# A helical minibinder against a yeast cupin domain

The starting design was an 84-residue minibinder that laid two helices across the strands and loops of its target, an (S)-ureidoglycine aminohydrolase cupin domain-containing protein from Saccharomycetales. All structures and outcomes described here came from computation, not experiment.

Target sequence: MPLLYKPAAEGKDVKPAQIPSPGNNSFLEDTFTSDAPKDKQISCGFYRQEKGEPLVYTYDCDEMKIIVEVSGEFTLTDETGKKVSAKPGDVFYFSKGTTITFESTDYALAFFTGLRPNGAA

Starting design: SIREQIEFVQGLMERVENSIDYLREAGKRLSRELRDAKERGGSEAEIQQIKKLITRAMRDRSLRKRALDALEERLRALERELAS

Structure prediction before any mutation:
């Protein structure tokens, strides 16, 4: 298979599609999904959280995330109350079954890779 | 403290419950949008995007219901620990 790539102008710099959230302020879109059986696929893409109502999200797969941009403050709070104020370059690992609260005072952008089919976030 | 953990879990449960309700209403709205798009002869791309959002909302709601059940069990365990 040839190398596939997405230049920043077509990936990172394009606002991801809106996903359902209480603040209408969460955006997530897959960039690539591996060519594999559905139970072995990885999907990557970009997640943007804007200010407003926090997004409470429960993972149905393992996922890793790197923070690309933060304006203002961007926090992640886990089920134990551990809260991290994220900066660009920070890397996060979310295990299947974990519930995380995401909140921004302006916006944040992250790249993710998760063990799941396309569009199954 | 155990009391602080109980308060945190109760707060998280409330937010998860609100999210479940929001996703139910989002699913209803998206279902109406899908029907309307089909009736007006909307493009295949538009119809598939709406279907994808419905599936996402349904899956998210199901996951949050399971997360709520787990939080309820955790709350009961903390309450038992507090009473002991």

On helix 1, binder F8 and L12 rested on the target's T77–G81 turn, R15 on target V56, and Y22 and A26 on the target loop around P20. On helix 2, binder R56 and R59 met target I19 and A120, respectively, while L63, R64 and A67 followed the target's V56–T58 strand. Binder R74 hydrogen-bonded to the backbone of target E79.

Each candidate was built on, and compared with, the best design so far, called the working design. Replacements were carried forward only where stated.

## Helix 2 and the T77–G81 turn

L63K was flagged for lower predicted affinity. The leucine had rested against target T58 and D60, and the lysine variant could not be placed reliably. Nonpolar packing may have mattered more here than offering a positive charge to the target's aspartate.

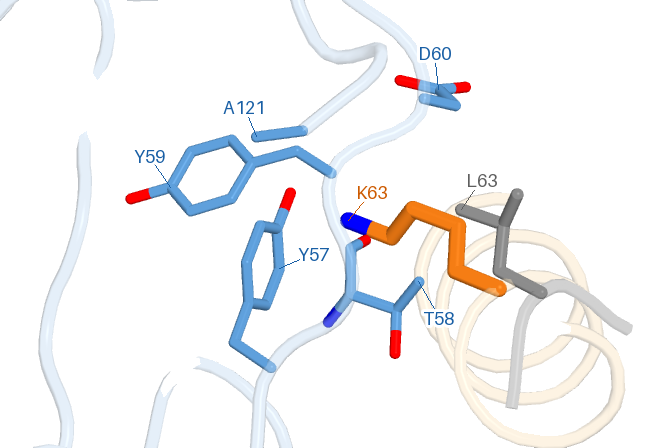
L63K laid onto the earlier pose, with the old side chain gray, the new one orange, and target Y57, T58, Y59, D60 and A121 blue. Only one of the repeated predictions is pictured each time, with dashes for its possible hydrogen bonds; the discussion ignores those that don't recur across predictions.

After R64Y+R74N, the binder was predicted to hold the target more loosely than the working design did. The arginines had hydrogen-bonded to the backbone at target V56 and E79. Losing those bonds was a plausible cause, but no dependable pose emerged to confirm it.

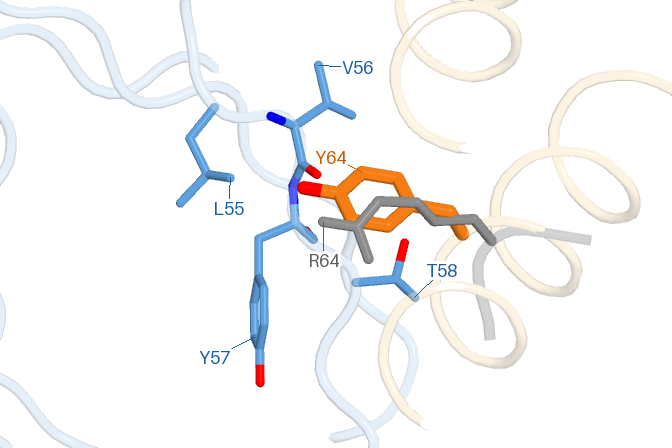
R64Y laid onto the earlier pose, beside target L55, V56, Y57 and T58.

R56W+A67Q seemed to hurt modelled binding. Binder R56 had lain against target I19, and the small A67 against target T58. Either bulkier replacement might have crowded the interface, though the candidate's placement was uncertain.

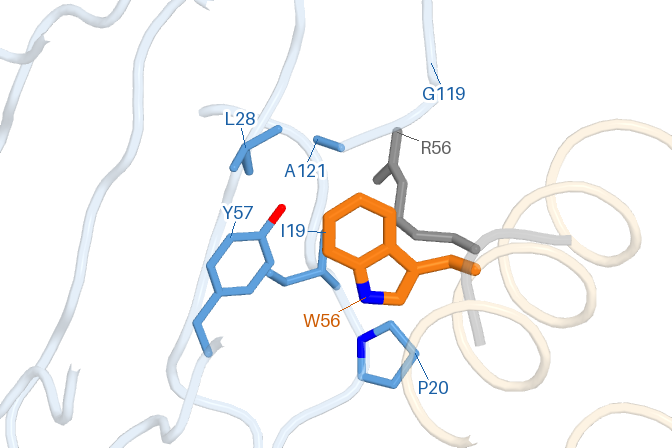
R56W among target I19, P20, L28, Y57 and A121.

With F8R+R74H, computed binding was tentatively reduced. The pair removed both the ring covering target T77, E79, T80 and G81 and the arginine bonded to that same turn. The resulting pose was unreliable, and the effects could not be separated.

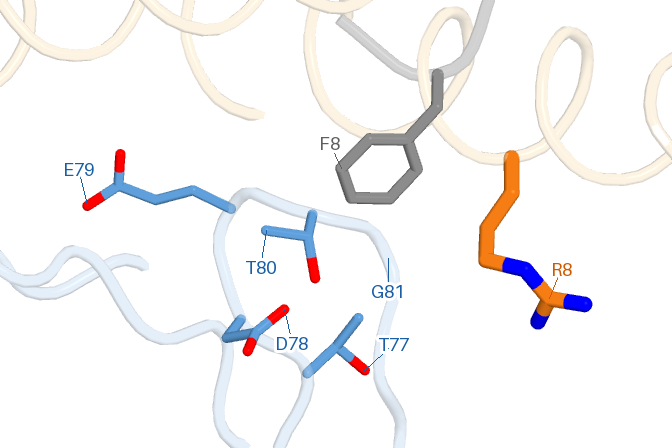
F8R beside the target's T77–G81 turn.

L12M+R64V registered no real change in predicted affinity. Methionine kept leucine's contact with target E79, while valine gave up the bond to target V56 and only grazed the strand. Binder R15 also left target V56, but binder R59 gained a hydrogen bond to the backbone of target A120, perhaps in compensation.

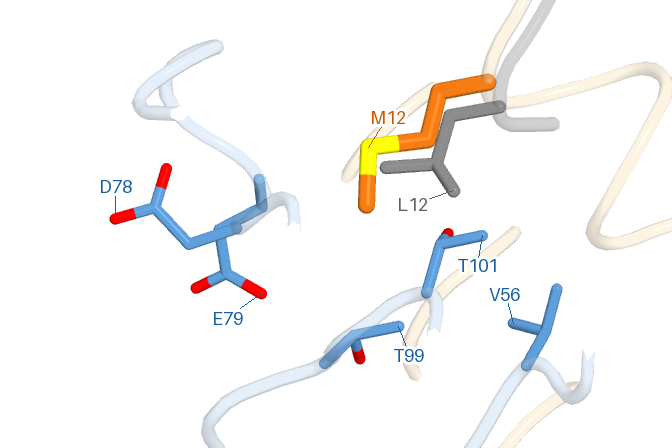
L12M near target V56, D78, E79, T99 and T101.

## The Q18–P20 loop and its surroundings

After L53N, the binder was predicted to grip the target far more tightly, and this candidate became the working design. Leucine had scarcely reached target Q18, whereas asparagine hydrogen-bonded to its backbone and settled against target P20. Binder R59 also gained contact with target A121. Loops often leave backbone groups free to pair, which probably explained the advantage of a short amide.

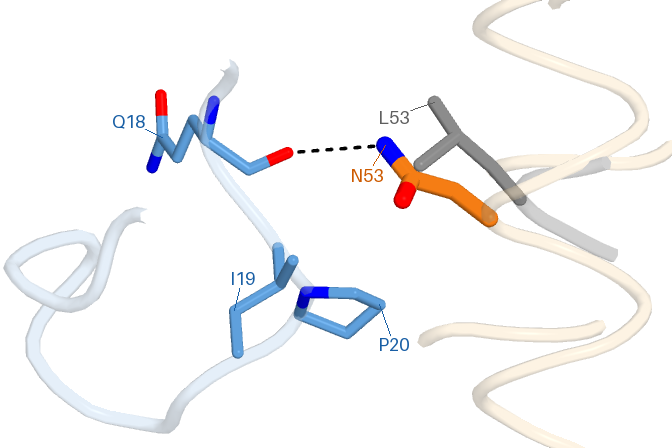
L53N beside target Q18, I19 and P20.

R15L+D60Q seemed to do nothing for modelled binding. Leucine preserved the contact with target V56. Binder D60 had only skimmed target Y57 and A121, while glutamine lay against that tyrosine and bonded to the backbone of target T58. Binder R59 lost its packing with target A121, and the new bond brought no net gain.

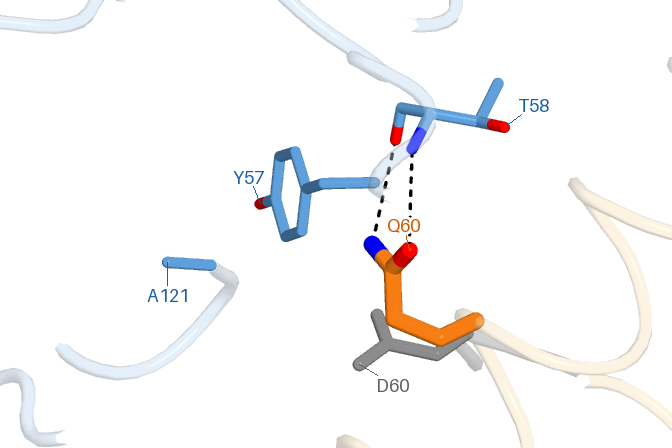
Binder D60Q beside target Y57, T58 and A121.

Computed binding after D60F was tentatively lower. The ring made fuller contact with target Y57 and A121 than aspartate had, but binder R15 and R59 lost their packing against target V56 and A121, respectively. Its bulk may have been accommodated at their expense.

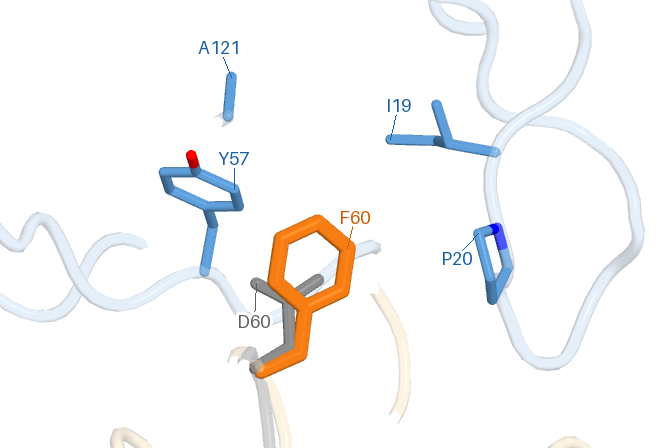
Binder D60F among target I19, P20, Y57 and A121.

F8K+R64F was flagged for a large fall in predicted affinity. Neither new side chain kept a stable contact, so the ring's hold on the target turn and the arginine's bond to target V56 both vanished. Binder N53 also lost its bond to target Q18, suggesting a disturbance across the interface.

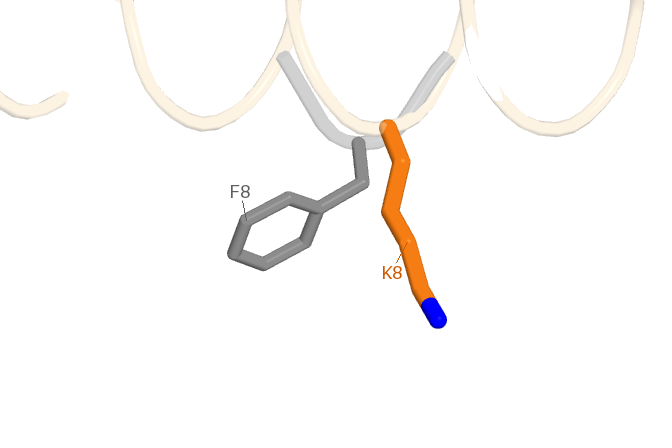
F8K, with the old binder laid onto the new pose.

With R59S+R66A, the binder was expected to hold on more loosely than the working design. Binder R59 had lain along target A120 and A121 and bonded to the latter's backbone, whereas serine merely brushed target D60. Alanine lost R66's faint contact with that same aspartate. The shorter side chains apparently lacked the reach.

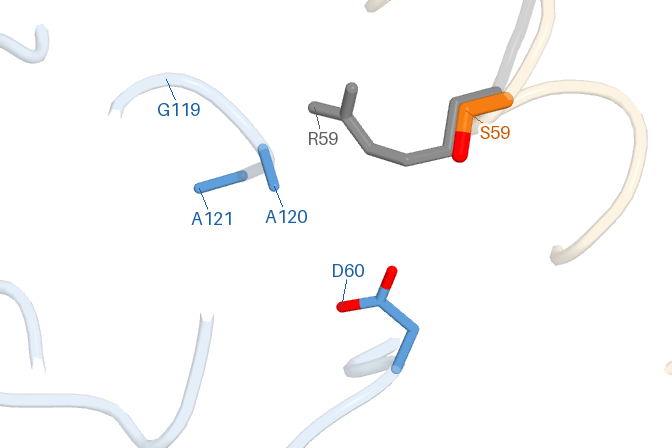
R59S near target D60, G119, A120 and A121.

A26V+N53I seemed to hurt predicted binding severely, and gave no trustworthy pose. Isoleucine's side chain could not reproduce asparagine's bond to target Q18, which fitted the earlier advantage of asparagine over leucine. Enlarging binder A26, which had only grazed target P20, might also have contributed.

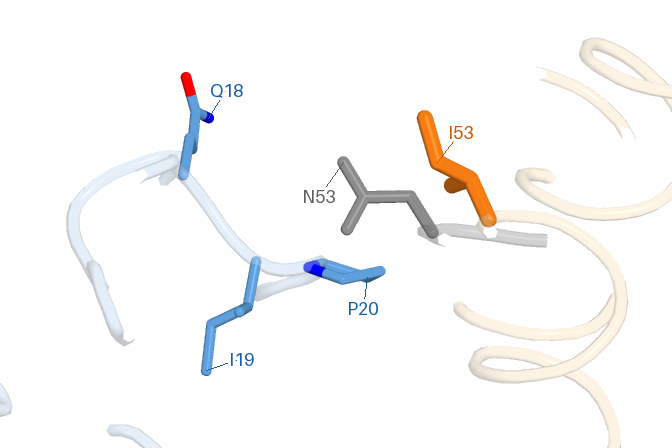
N53I beside target Q18, I19 and P20.

## The V56–T58 strand and its flanks

After R64L+R66E, computed binding was tentatively improved, and both replacements entered the working design. Leucine traded arginine's backbone bond and contact with target Y57 for packing against target V56, while glutamate made no lasting contact. Elsewhere, binder R15 gained a salt bridge to target E53 and contact with target P54, and binder D60 settled against target Y57. The benefit may therefore have been partly indirect.

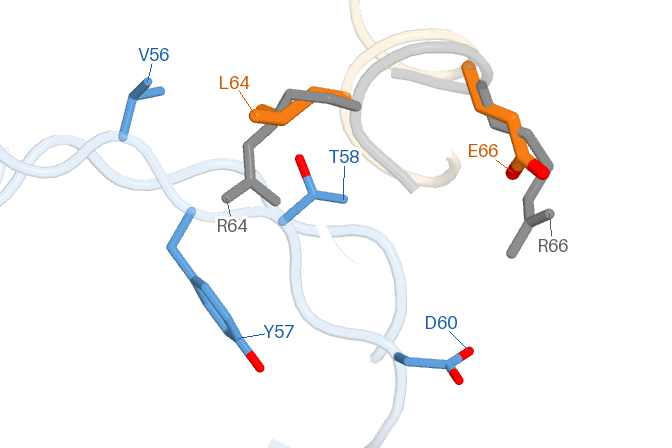
R64L+R66E beside target V56, Y57, T58 and D60.

For Y22F, predicted affinity came out flat. Phenylalanine kept the packing against target P20, S21 and P22, but lost the hydrogen bonds to target N24 and the target S21 backbone. The hydroxyl thus appeared dispensable, although tyrosine stayed in the working design.

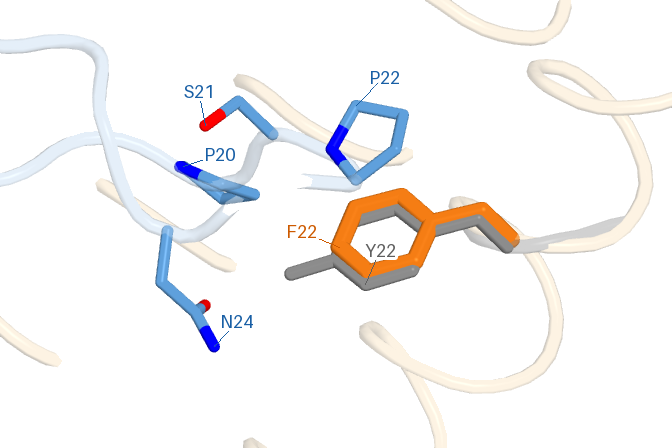
Y22F beside target P20, S21, P22 and N24.

After R56G+L64S, the modelled hold on the target was far looser. Glycine abandoned arginine's packing with target I19 and A121 and its backbone bond to the latter. Serine left target V56 and barely reached target T58. Binder K52 picked up target G119, but binder R15 lost target E53 and P54. Glycine may also have destabilized the helix.

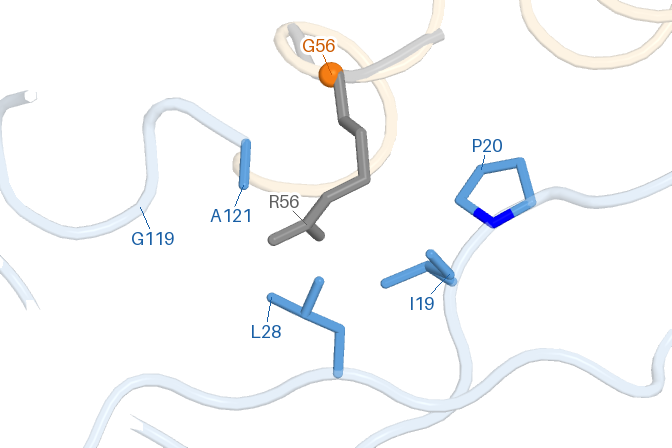
R56G among target I19, P20, L28, G119 and A121.

F8T+L12K seemed to do great harm to predicted binding. Threonine only brushed target T80 and G81, where the ring had covered the turn. Lysine exchanged leucine's contact with target E79 for backbone bonds to target D78 and T99, while binder R15 lost target E53, P54 and V56. The new bonds apparently could not repay these losses.

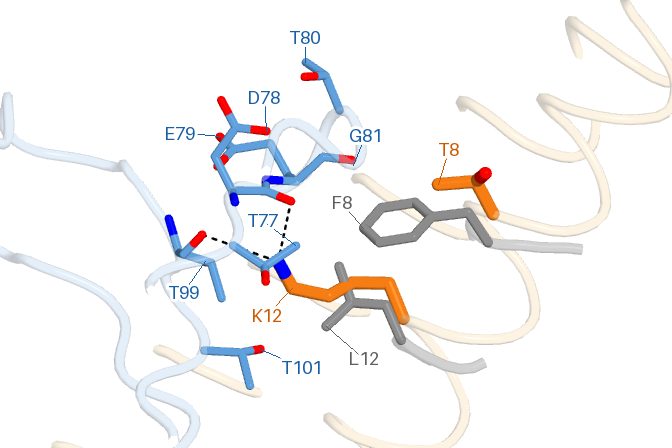
F8T+L12K beside target T77–G81, T99 and T101.

Binding after L12K+L63N was tentatively predicted to weaken. Lysine kept the contact with target E79 and added target T99. Asparagine stayed against target T58 and D60 and hydrogen-bonded to the latter. However, binder R15 lost target E53 and P54, and binder R59 lost a backbone bond to target A120. Those losses, or the cost of stripping water from polar groups, may have outweighed the gains.

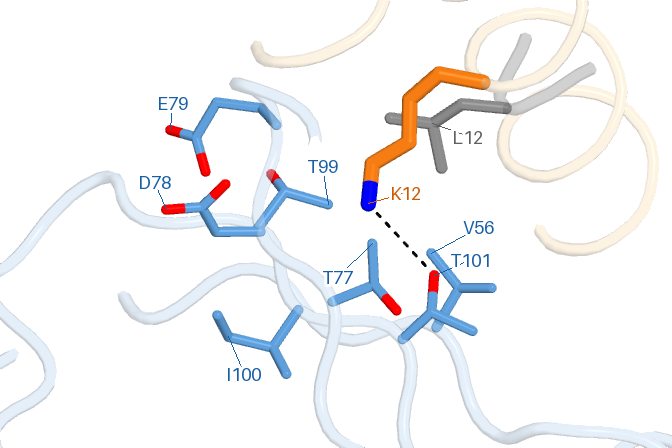
L12K near target V56, D78, E79, T99 and T101.

D60Q+L64Q was flagged for higher predicted affinity and was carried forward. Binder Q60 kept the contact with target Y57 and added a backbone bond to target T58, while binder Q64 replaced leucine's packing with a backbone bond to target V56. Binder S19 and K52 gained target V56 and G119, respectively, as binder R15 lost target E53, P54 and V56. Since D60Q had brought no gain alongside R15L, the glutamines may have suited the strand as a pair, but neither was tested alone.

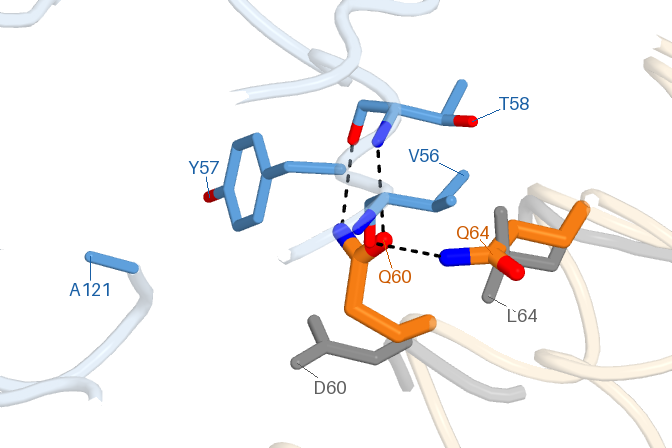
Binder D60Q+L64Q along target V56, Y57, T58 and A121.

## The interface as a whole

The best design overall carried L53N+D60Q+R64Q+R66E relative to the start. Its predicted binding was far better, and its interface was modelled with confidence.

Final design: SIREQIEFVQGLMERVENSIDYLREAGKRLSRELRDAKERGGSEAEIQQIKKNITRAMRQRSLQKEALDALEERLRALERELAS

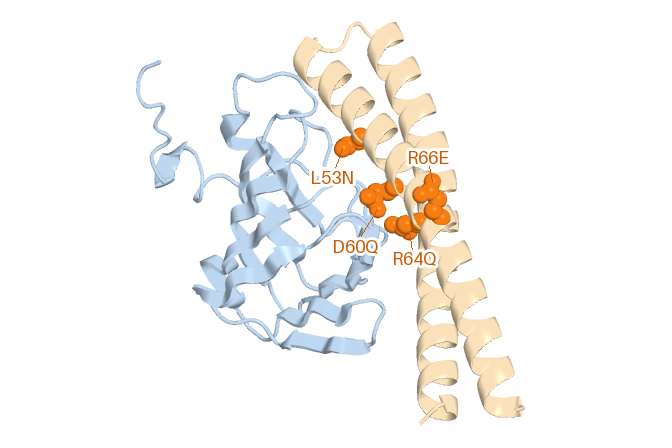
The final complex, with the target pale blue, the binder pale orange, and side chains that differ from the start as orange spheres.

The predictions favored a binder that offered amide side chains to the target's backbone. The clearest case was asparagine at binder position 53, facing target Q18, followed by glutamines at binder positions 60 and 64 together, facing target T58 and V56. Around these, they favored keeping binder F8 and L12 on the target's T77–G81 turn, L63 against target T58 and D60, and long arginines at binder positions 56, 59 and 74, although only L63 among these was tested singly. Either tyrosine or phenylalanine served at binder position 22.

The predictions disfavored lysine at binder position 63 and phenylalanine at 60. On the weaker evidence of paired replacements, they also disfavored polar residues at 8, lysine at 12, isoleucine at 53, glycine or tryptophan at 56, and aromatic rings at 64. An added hydrogen bond was not enough in itself, and had to be weighed against the contacts lost elsewhere.